The target is a bacterial phospholipase/carboxylesterase/thioesterase domain-containing protein.

Target sequence: MNKDIITIGDKQSADINLIWFHGYGANNWSFEPFIKLLNLNLDGRLHVIMPNATMDAGKRSWYPLPKYIDGKVEENNQGLLHSKKLISQLLDEHIDENKRIYLGGFSQGAALSLSMGLANDIKCEGIIAISGYVPSAQELSITNKDVEIYIAHGNKDMTITIDAYNKSIEFLKENGYEPIQFVDDCGHTISKRMIESLTSWLHEKL

Starting nanobody, numbered sequentially along the chain: QVQLQESGGGLVQAGGSLRLSCAASGSTERFHYMGWYRQAPGKQREFVAISIFGKTIIAGSVKGRFTISRDNAKNTVYLQMNSLEPEDTAVYYCNVVHGGIPYWGQGTQVTVSA

Backbone model:
Amino acid sequence: MNKDIITIGDKQSADINLIWFHGYGANNWSFEPFIKLLNLNLDGRLHVIMPNATMDAGKRSWYPLPKYIDGKVEENNQGLLHSKKLISQLLDEHIDENKRIYLGGFSQGAALSLSMGLANDIKCEGIIAISGYVPSAQELSITNKDVEIYIAHGNKDMTITIDAYNKSIEFLKENGYEPIQFVDDCGHTISKRMIESLTSWLHEKL
Amino acid sequence: QVQLQESGGGLVQAGGSLRLSCAASGSTERFHYMGWYRQAPGKQREFVAISIFGKTIIAGSVKGRFTISRDNAKNTVYLQMNSLEPEDTAVYYCNVVHGGIPYWGQGTQVTVSA
């Protein structure tokens, strides 16, 4: 077994194949309970692939973090593009393009899912972004015009603020997307109501 | 910072029982995701049981023998282990996920002798 990847659900019988990206400093283990609950709610109809980010300065990170300097965000787009290429190569043997593919994640993993899904770094029909943002939005080469997007966020999130969330929604709408949105009264977390909302959305896609 | 305190491990003969506990502290908010994992010598850490939003999920290999429960007032999760087998010998780790960050206990050794 590849010890850097956890799989949940039955590949042959599932309706949707979901690739789930964890948050900065987390790992795939931190989301196993959430994914098991989500799949229980969906009657085992997901097959979920949960990779681990590589270590960077003692923490797992998918790509270089933005720097925040006196009211300005400085993003490393070259680092992001490099990371997306490596992640696509890592996951290539786990992806069957004849299957329905969703990308999803939390925090940095949500941001990665939006970046990779919108740019077709991994061809997918759906994106699930919880407590994320669109990274390097002005430099993003959007090529996945038909992807469906679910986005959830906490209105009290102090890690990725509601203002950052609103800018990401504005960007998506300006580019012709109509994401399904769910804002809960919570901080930087996956709330019970977010799980219920996501479950309902996925039921409609099954 | 979230801190976890595990207890209840030890040596037991096959067929016996142990009860593990893990108290979580460092937040005024309820911990909604609490659980147990284990790692046997030379093996990867594996899922045992979780309690998440009032639901429990138990690994198939221990279903019917192990029970997870919690005391929300104390932010404490318990693992009741019955009908122990030598194959249950492992270090058992408490796990909490809070704010998207996993926290792990130091682990408690469970040794089941034949």

Every structure and binding change described here is a computational prediction, not an experimental observation.

Could Y33K/G99S boost the binder's affinity for the target?

Result: No, predicted binding stays about level. In the binder's CDR1, Y33 has no steady contact, and lysine there only grazes the target's I190. In CDR3, serine gives up the faint touch that G99 makes on the target's H188. Binder I57 picks up target L37, but little else is won or lost, and the starting design remains the current lead.

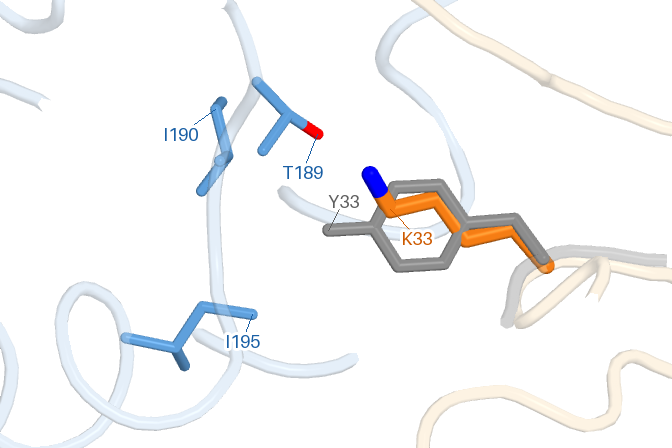
Y33K near target T189, I190 and I195, with the old side chain in gray, the new one in orange and target residues in blue. These views use one predicted model apiece and draw its polar contacts as dashes; the text counts only contacts that most of the models share.

Does F53Q reduce binding to the target?

Result: Yes, it is predicted to. F53, in the binder's CDR2, rests against the target's S191, K192 and I195, while the glutamine version cannot be placed with confidence. A broad, nonpolar ring probably suits I195 and the carbon stem of K192 better than a flexible amide does. The change is dropped.

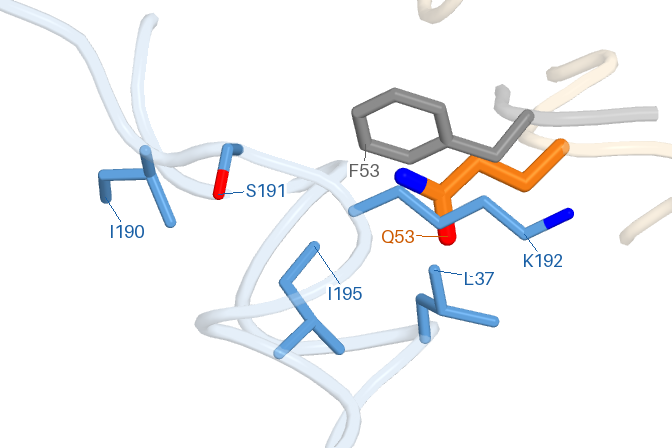
F53Q with target L37, I190, S191, K192 and I195.

Is H32E/I101L expected to enhance or reduce affinity?

Result: It is expected to enhance it. The binder's H32 in CDR1 has no stable partner, whereas glutamate forms a hydrogen bond to the target's T189, whose hydroxyl is a natural match for a carboxylate. In CDR3, leucine keeps the light touch of I101 on target Y24 and adds one on G25. Binder I57 also settles against target L37. The hydrogen bond is a tempting explanation, but neither change is tested alone. Both enter the current lead.

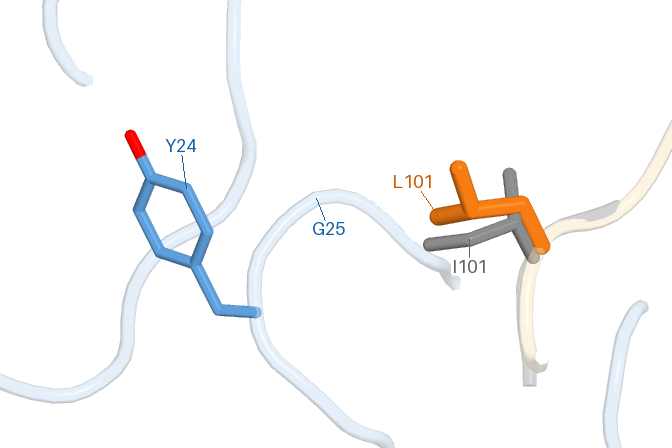
I101L beside target Y24 and G25.

Is the I52Y variant likely to gain or lose affinity?

Result: It is likely to lose affinity. The binder's I52, in CDR2, lies against P33 and L37 on a target helix. Tyrosine keeps both and reaches target F34 too, so the contacts alone do not explain the loss. Perhaps a compact aliphatic side chain fits this surface more comfortably than a long ring with a polar tip. I52 stays.

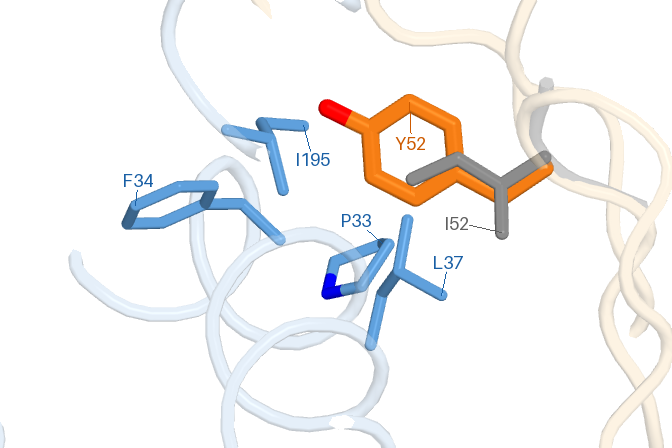
I52Y among target P33, F34, L37 and I195.

Does Y33W/P102Y improve complementarity at the interface?

Result: No, modelled binding worsens. In the current lead, binder Y33 now leans on the target's P33, and P102 in CDR3 sits against target A26 and S30. With both enlarged, the model finds no convincing arrangement for either. Crowding is plausible, although the blame cannot be divided between the two changes. Neither is kept.

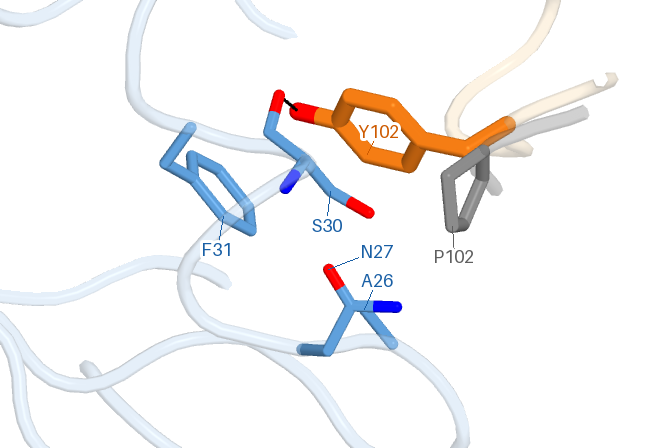
P102Y near target A26, N27, S30 and F31.

Could G100M strengthen the binder's hold on the target?

Result: Yes, it likely boosts binding. With no side chain, G100 in the binder's CDR3 only skims the target's A26, F106 and H188. Methionine nestles against target F31, F34, F106, T189 and I190. Its flexible, nonpolar chain appears to fill a largely hydrophobic pocket that glycine leaves empty. The gain comes even though binder F53 slips off target I195, and this single change joins the current lead.

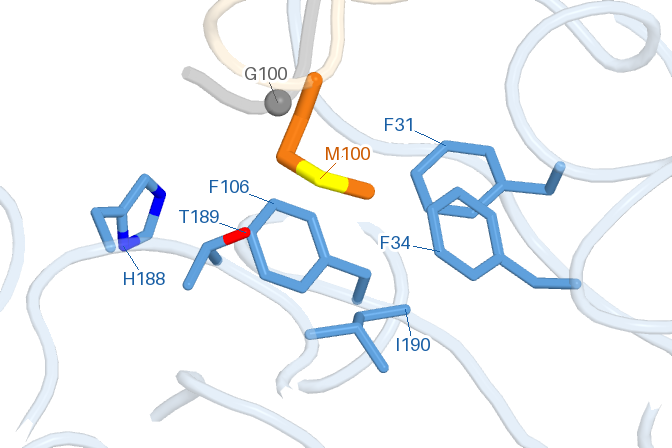
G100M surrounded by target F31, F34, F106, H188, T189 and I190.

Does F53L weaken binding to the target?

Result: Yes, predicted binding falls. At this stage the binder's F53 covers target F34, S191 and K192. Leucine holds on to F34 and finds L37, but lets go of S191 and K192. Taken with the glutamine result, this suggests that being nonpolar is not enough, and that the position needs the reach and flat face of the ring. F53 stays.

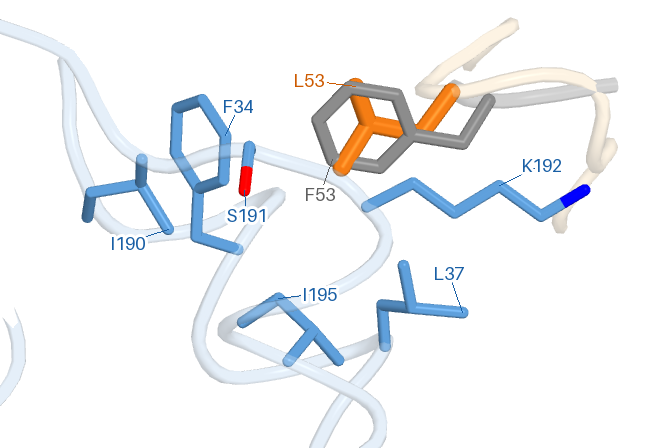
F53L with target F34, L37, I190, S191, K192 and I195.

Should we expect Y33L/L101V to raise or lower affinity?

Result: Neither, according to the prediction. At binder position 33, leucine trades the tyrosine's contact with target P33 for one with F34, exchanging one nonpolar partner for another. At 101, the shorter valine leaves target A26 and only brushes S30. Both positions seem tolerant of smaller side chains, and the current lead is unchanged.

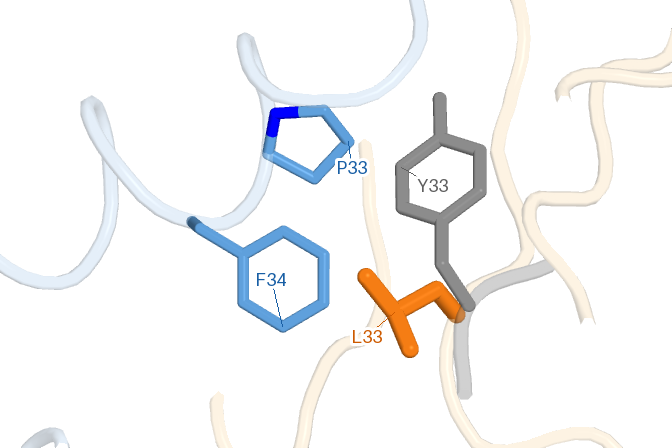
Y33L beside target P33 and F34.

Is the T28N/P102S variant likely to gain or lose affinity?

Result: It is likely to gain affinity. Position 28, in the binder's CDR1, makes no steady contact with either side chain. At 102, proline merely rests against the target's S30, while serine hydrogen-bonds to it through the binder's backbone. Proline lacks a backbone NH, so replacing it frees a donor as well as adding a hydroxyl.

Elsewhere, binder F53 regains target I195, and binder I52, F53 and M100 all lose target F34. P102S looks the likelier source of the gain, but it is not tested alone. Both changes are carried forward.

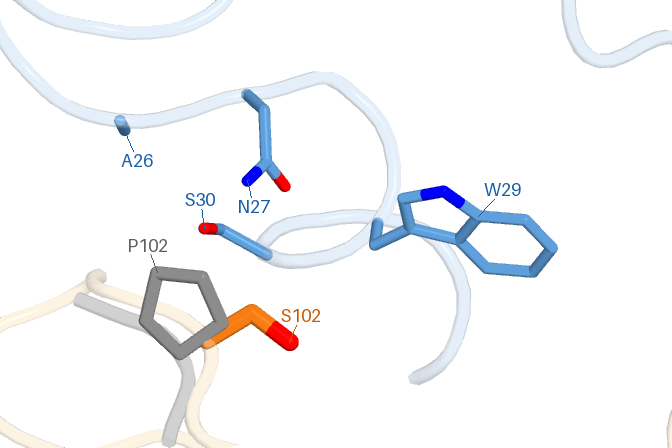
P102S near target A26, N27, W29 and S30.

Does Y33L/L101A make for a better fit with the target?

Result: No, computed binding is essentially unchanged. Binder Y33 touches target P33 and F34, and leucine keeps only F34. Alanine at 101 gives up target A26 for a slight touch on S30. Binder I52, F53 and M100 recover target F34, while F53 loses I195 and M100 loses a backbone hydrogen bond to S30. These shifts may roughly cancel, and the current lead stands.

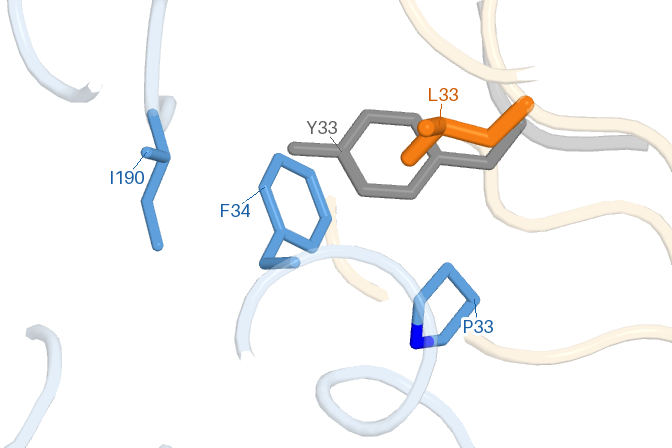
Y33L with target P33, F34 and I190.

Could I58Y boost binding to the target?

Result: Yes, it is predicted to. Yet position 58, in the binder's CDR2, has no steady target contact as either isoleucine or tyrosine. The new interaction appears elsewhere, as a hydrogen bond from binder Y33 to the backbone of target I190. The change may subtly reposition the loops, but the contacts do not show how. I58Y becomes part of the current lead.

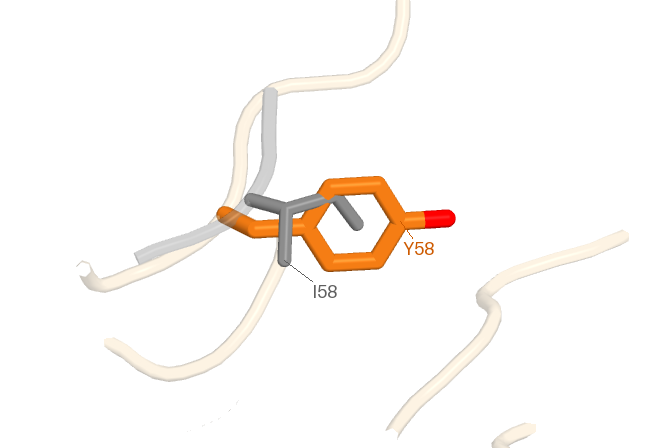
I58Y, with no target residue close enough to be drawn.

Does K55R reduce binding to the target?

Result: No, modelled binding holds. K55, in the binder's CDR2, lies against target L37. Arginine preserves that contact and adds a hydrogen bond to target N41. The extra bond brings no clear benefit, possibly because water competes well for both partners. The current lead keeps its lysine.

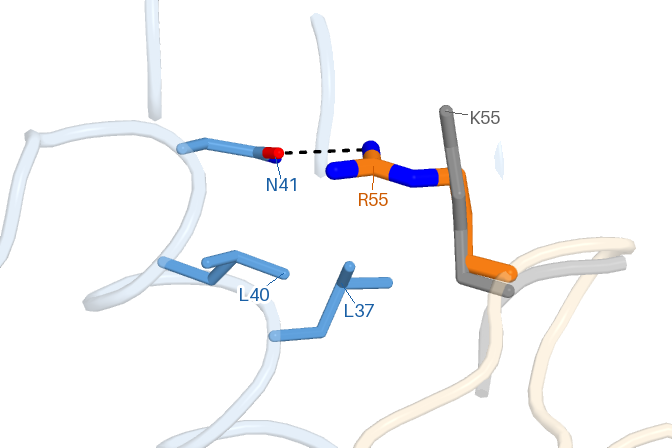
K55R with target L37, L40 and N41.

Is K55R/G99K expected to be affinity-enhancing or affinity-reducing?

Result: It is expected to be reducing. Binder R55 again touches target L37 and bonds to N41. In CDR3, lysine loses the glancing contact of G99 with target H188 and finds no replacement. Since K55R alone is about neutral, suspicion falls on G99K. The pair is set aside.

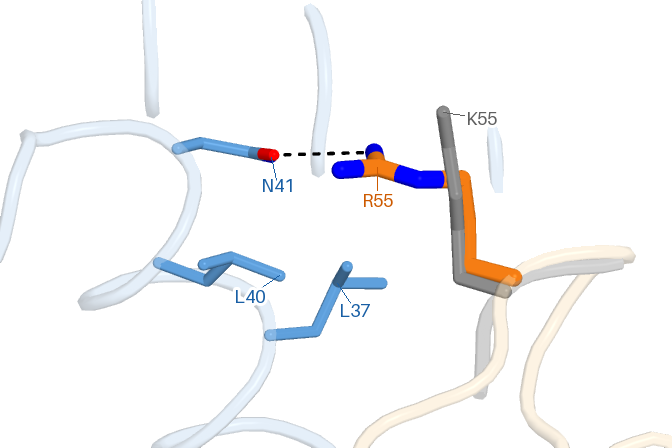
K55R, from the K55R/G99K design, beside target L37, L40 and N41.

Is G99K on its own likely to gain or lose affinity?

Result: It is likely to lose affinity, which supports that suspicion. Binder K99 has no steady partner, and binder S102 loses its hydrogen bond to the backbone of target S30. Serine at 99 was tolerated in an earlier pairing, so glycine itself may not be essential. More likely, a long, charged side chain unsettles the loop next to M100. G99 stays.

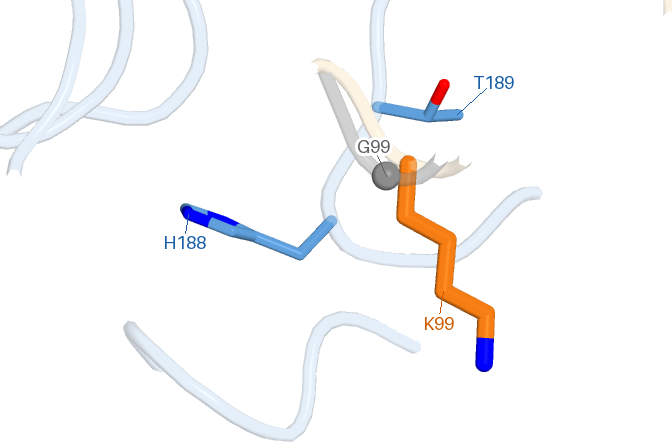
G99K near target H188 and T189.

Does R30P/K55R improve complementarity with the target?

Result: No, predicted binding worsens. Binder R55 makes its usual contacts with target L37 and N41, and position 30 in CDR1 has no steady contact before or after. However, binder Y33 loses target F34, and binder S102 loses its bond to the backbone of target S30. With K55R neutral alone, the proline is the probable cause, perhaps by forcing CDR1 into a less suitable shape. Neither change is kept.

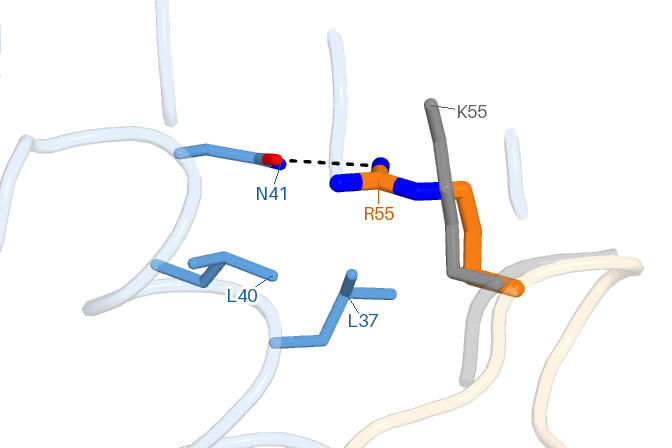
K55R, from the R30P/K55R design, with target L37, L40 and N41.

Could F31L/K55R tighten the binder's grip on the target?

Result: No, binding likely stays level. The binder's F31, in CDR1, makes no steady target contact, and neither does leucine in its place. Binder R55 once more lies on target L37 and bonds to N41 without a clear payoff. The current lead is retained.

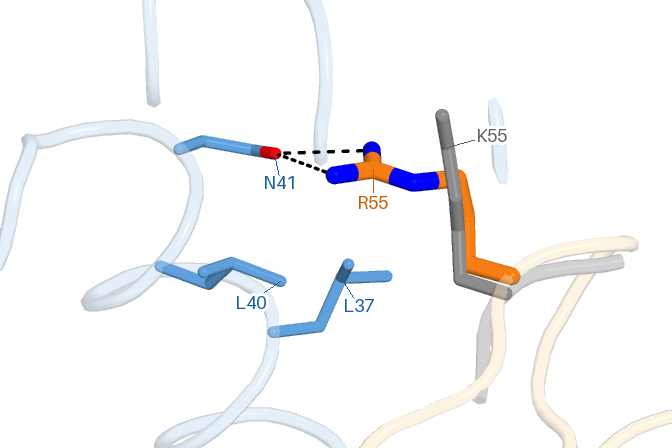
K55R, from the F31L/K55R design, next to target L37, L40 and N41.

The best design overall carries T28N/H32E/I58Y/G100M/I101L/P102S. It is predicted to bind far better than the starting nanobody, and its interface is modelled with confidence.

Final sequence: QVQLQESGGGLVQAGGSLRLSCAASGSNERFEYMGWYRQAPGKQREFVAISIFGKTIYAGSVKGRFTISRDNAKNTVYLQMNSLEPEDTAVYYCNVVHGMLSYWGQGTQVTVSA

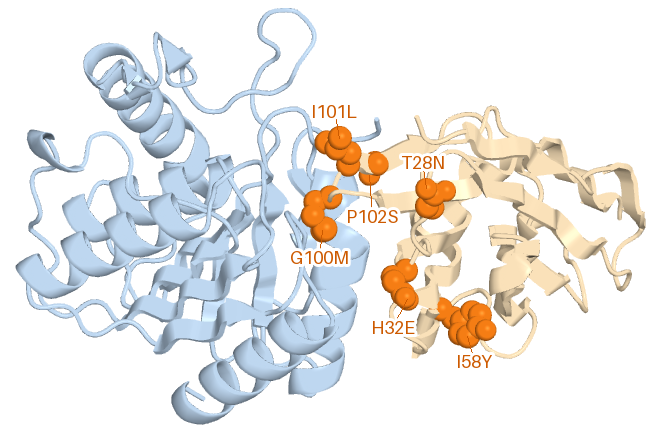
The final complex, with the target in pale blue, the binder in pale orange and the side chains that differ from the start as orange spheres.

So what does this target want? The predictions favor a binder that covers the helical surface from target W29 to L40 with largely nonpolar contacts. Binder framework residues Y37, R45 and W104 gather around W29, with Y37 also hydrogen-bonding to target E32. Binder F47, I50, I52 and I57 share the stretch formed by P33, K36, L37 and L40. Of these, only position 52 is varied, and it prefers isoleucine to tyrosine.

The clearest single predicted gain comes from a flexible, hydrophobic methionine at binder position 100, set among target F31, F106, T189 and I190. Position 53 favors an aromatic ring against target S191, K192 and I195. Position 102 appears to suit a small polar residue that can hydrogen-bond with target S30. Glutamate at 32 and tyrosine at 58 also accompany predicted gains, though neither has a steady target contact in the final model.

Binder positions 33 and 101 tolerate smaller side chains in the pairs tried, and 55 accepts lysine or arginine. The predictions argue against glutamine or leucine at 53, lysine at 99, bulky rings introduced together at 33 and 102, and probably proline at 30. They also counsel against judging a change by its added contacts alone, since tyrosine at 52 and arginine at 55 each reach a new target residue without improving modelled binding.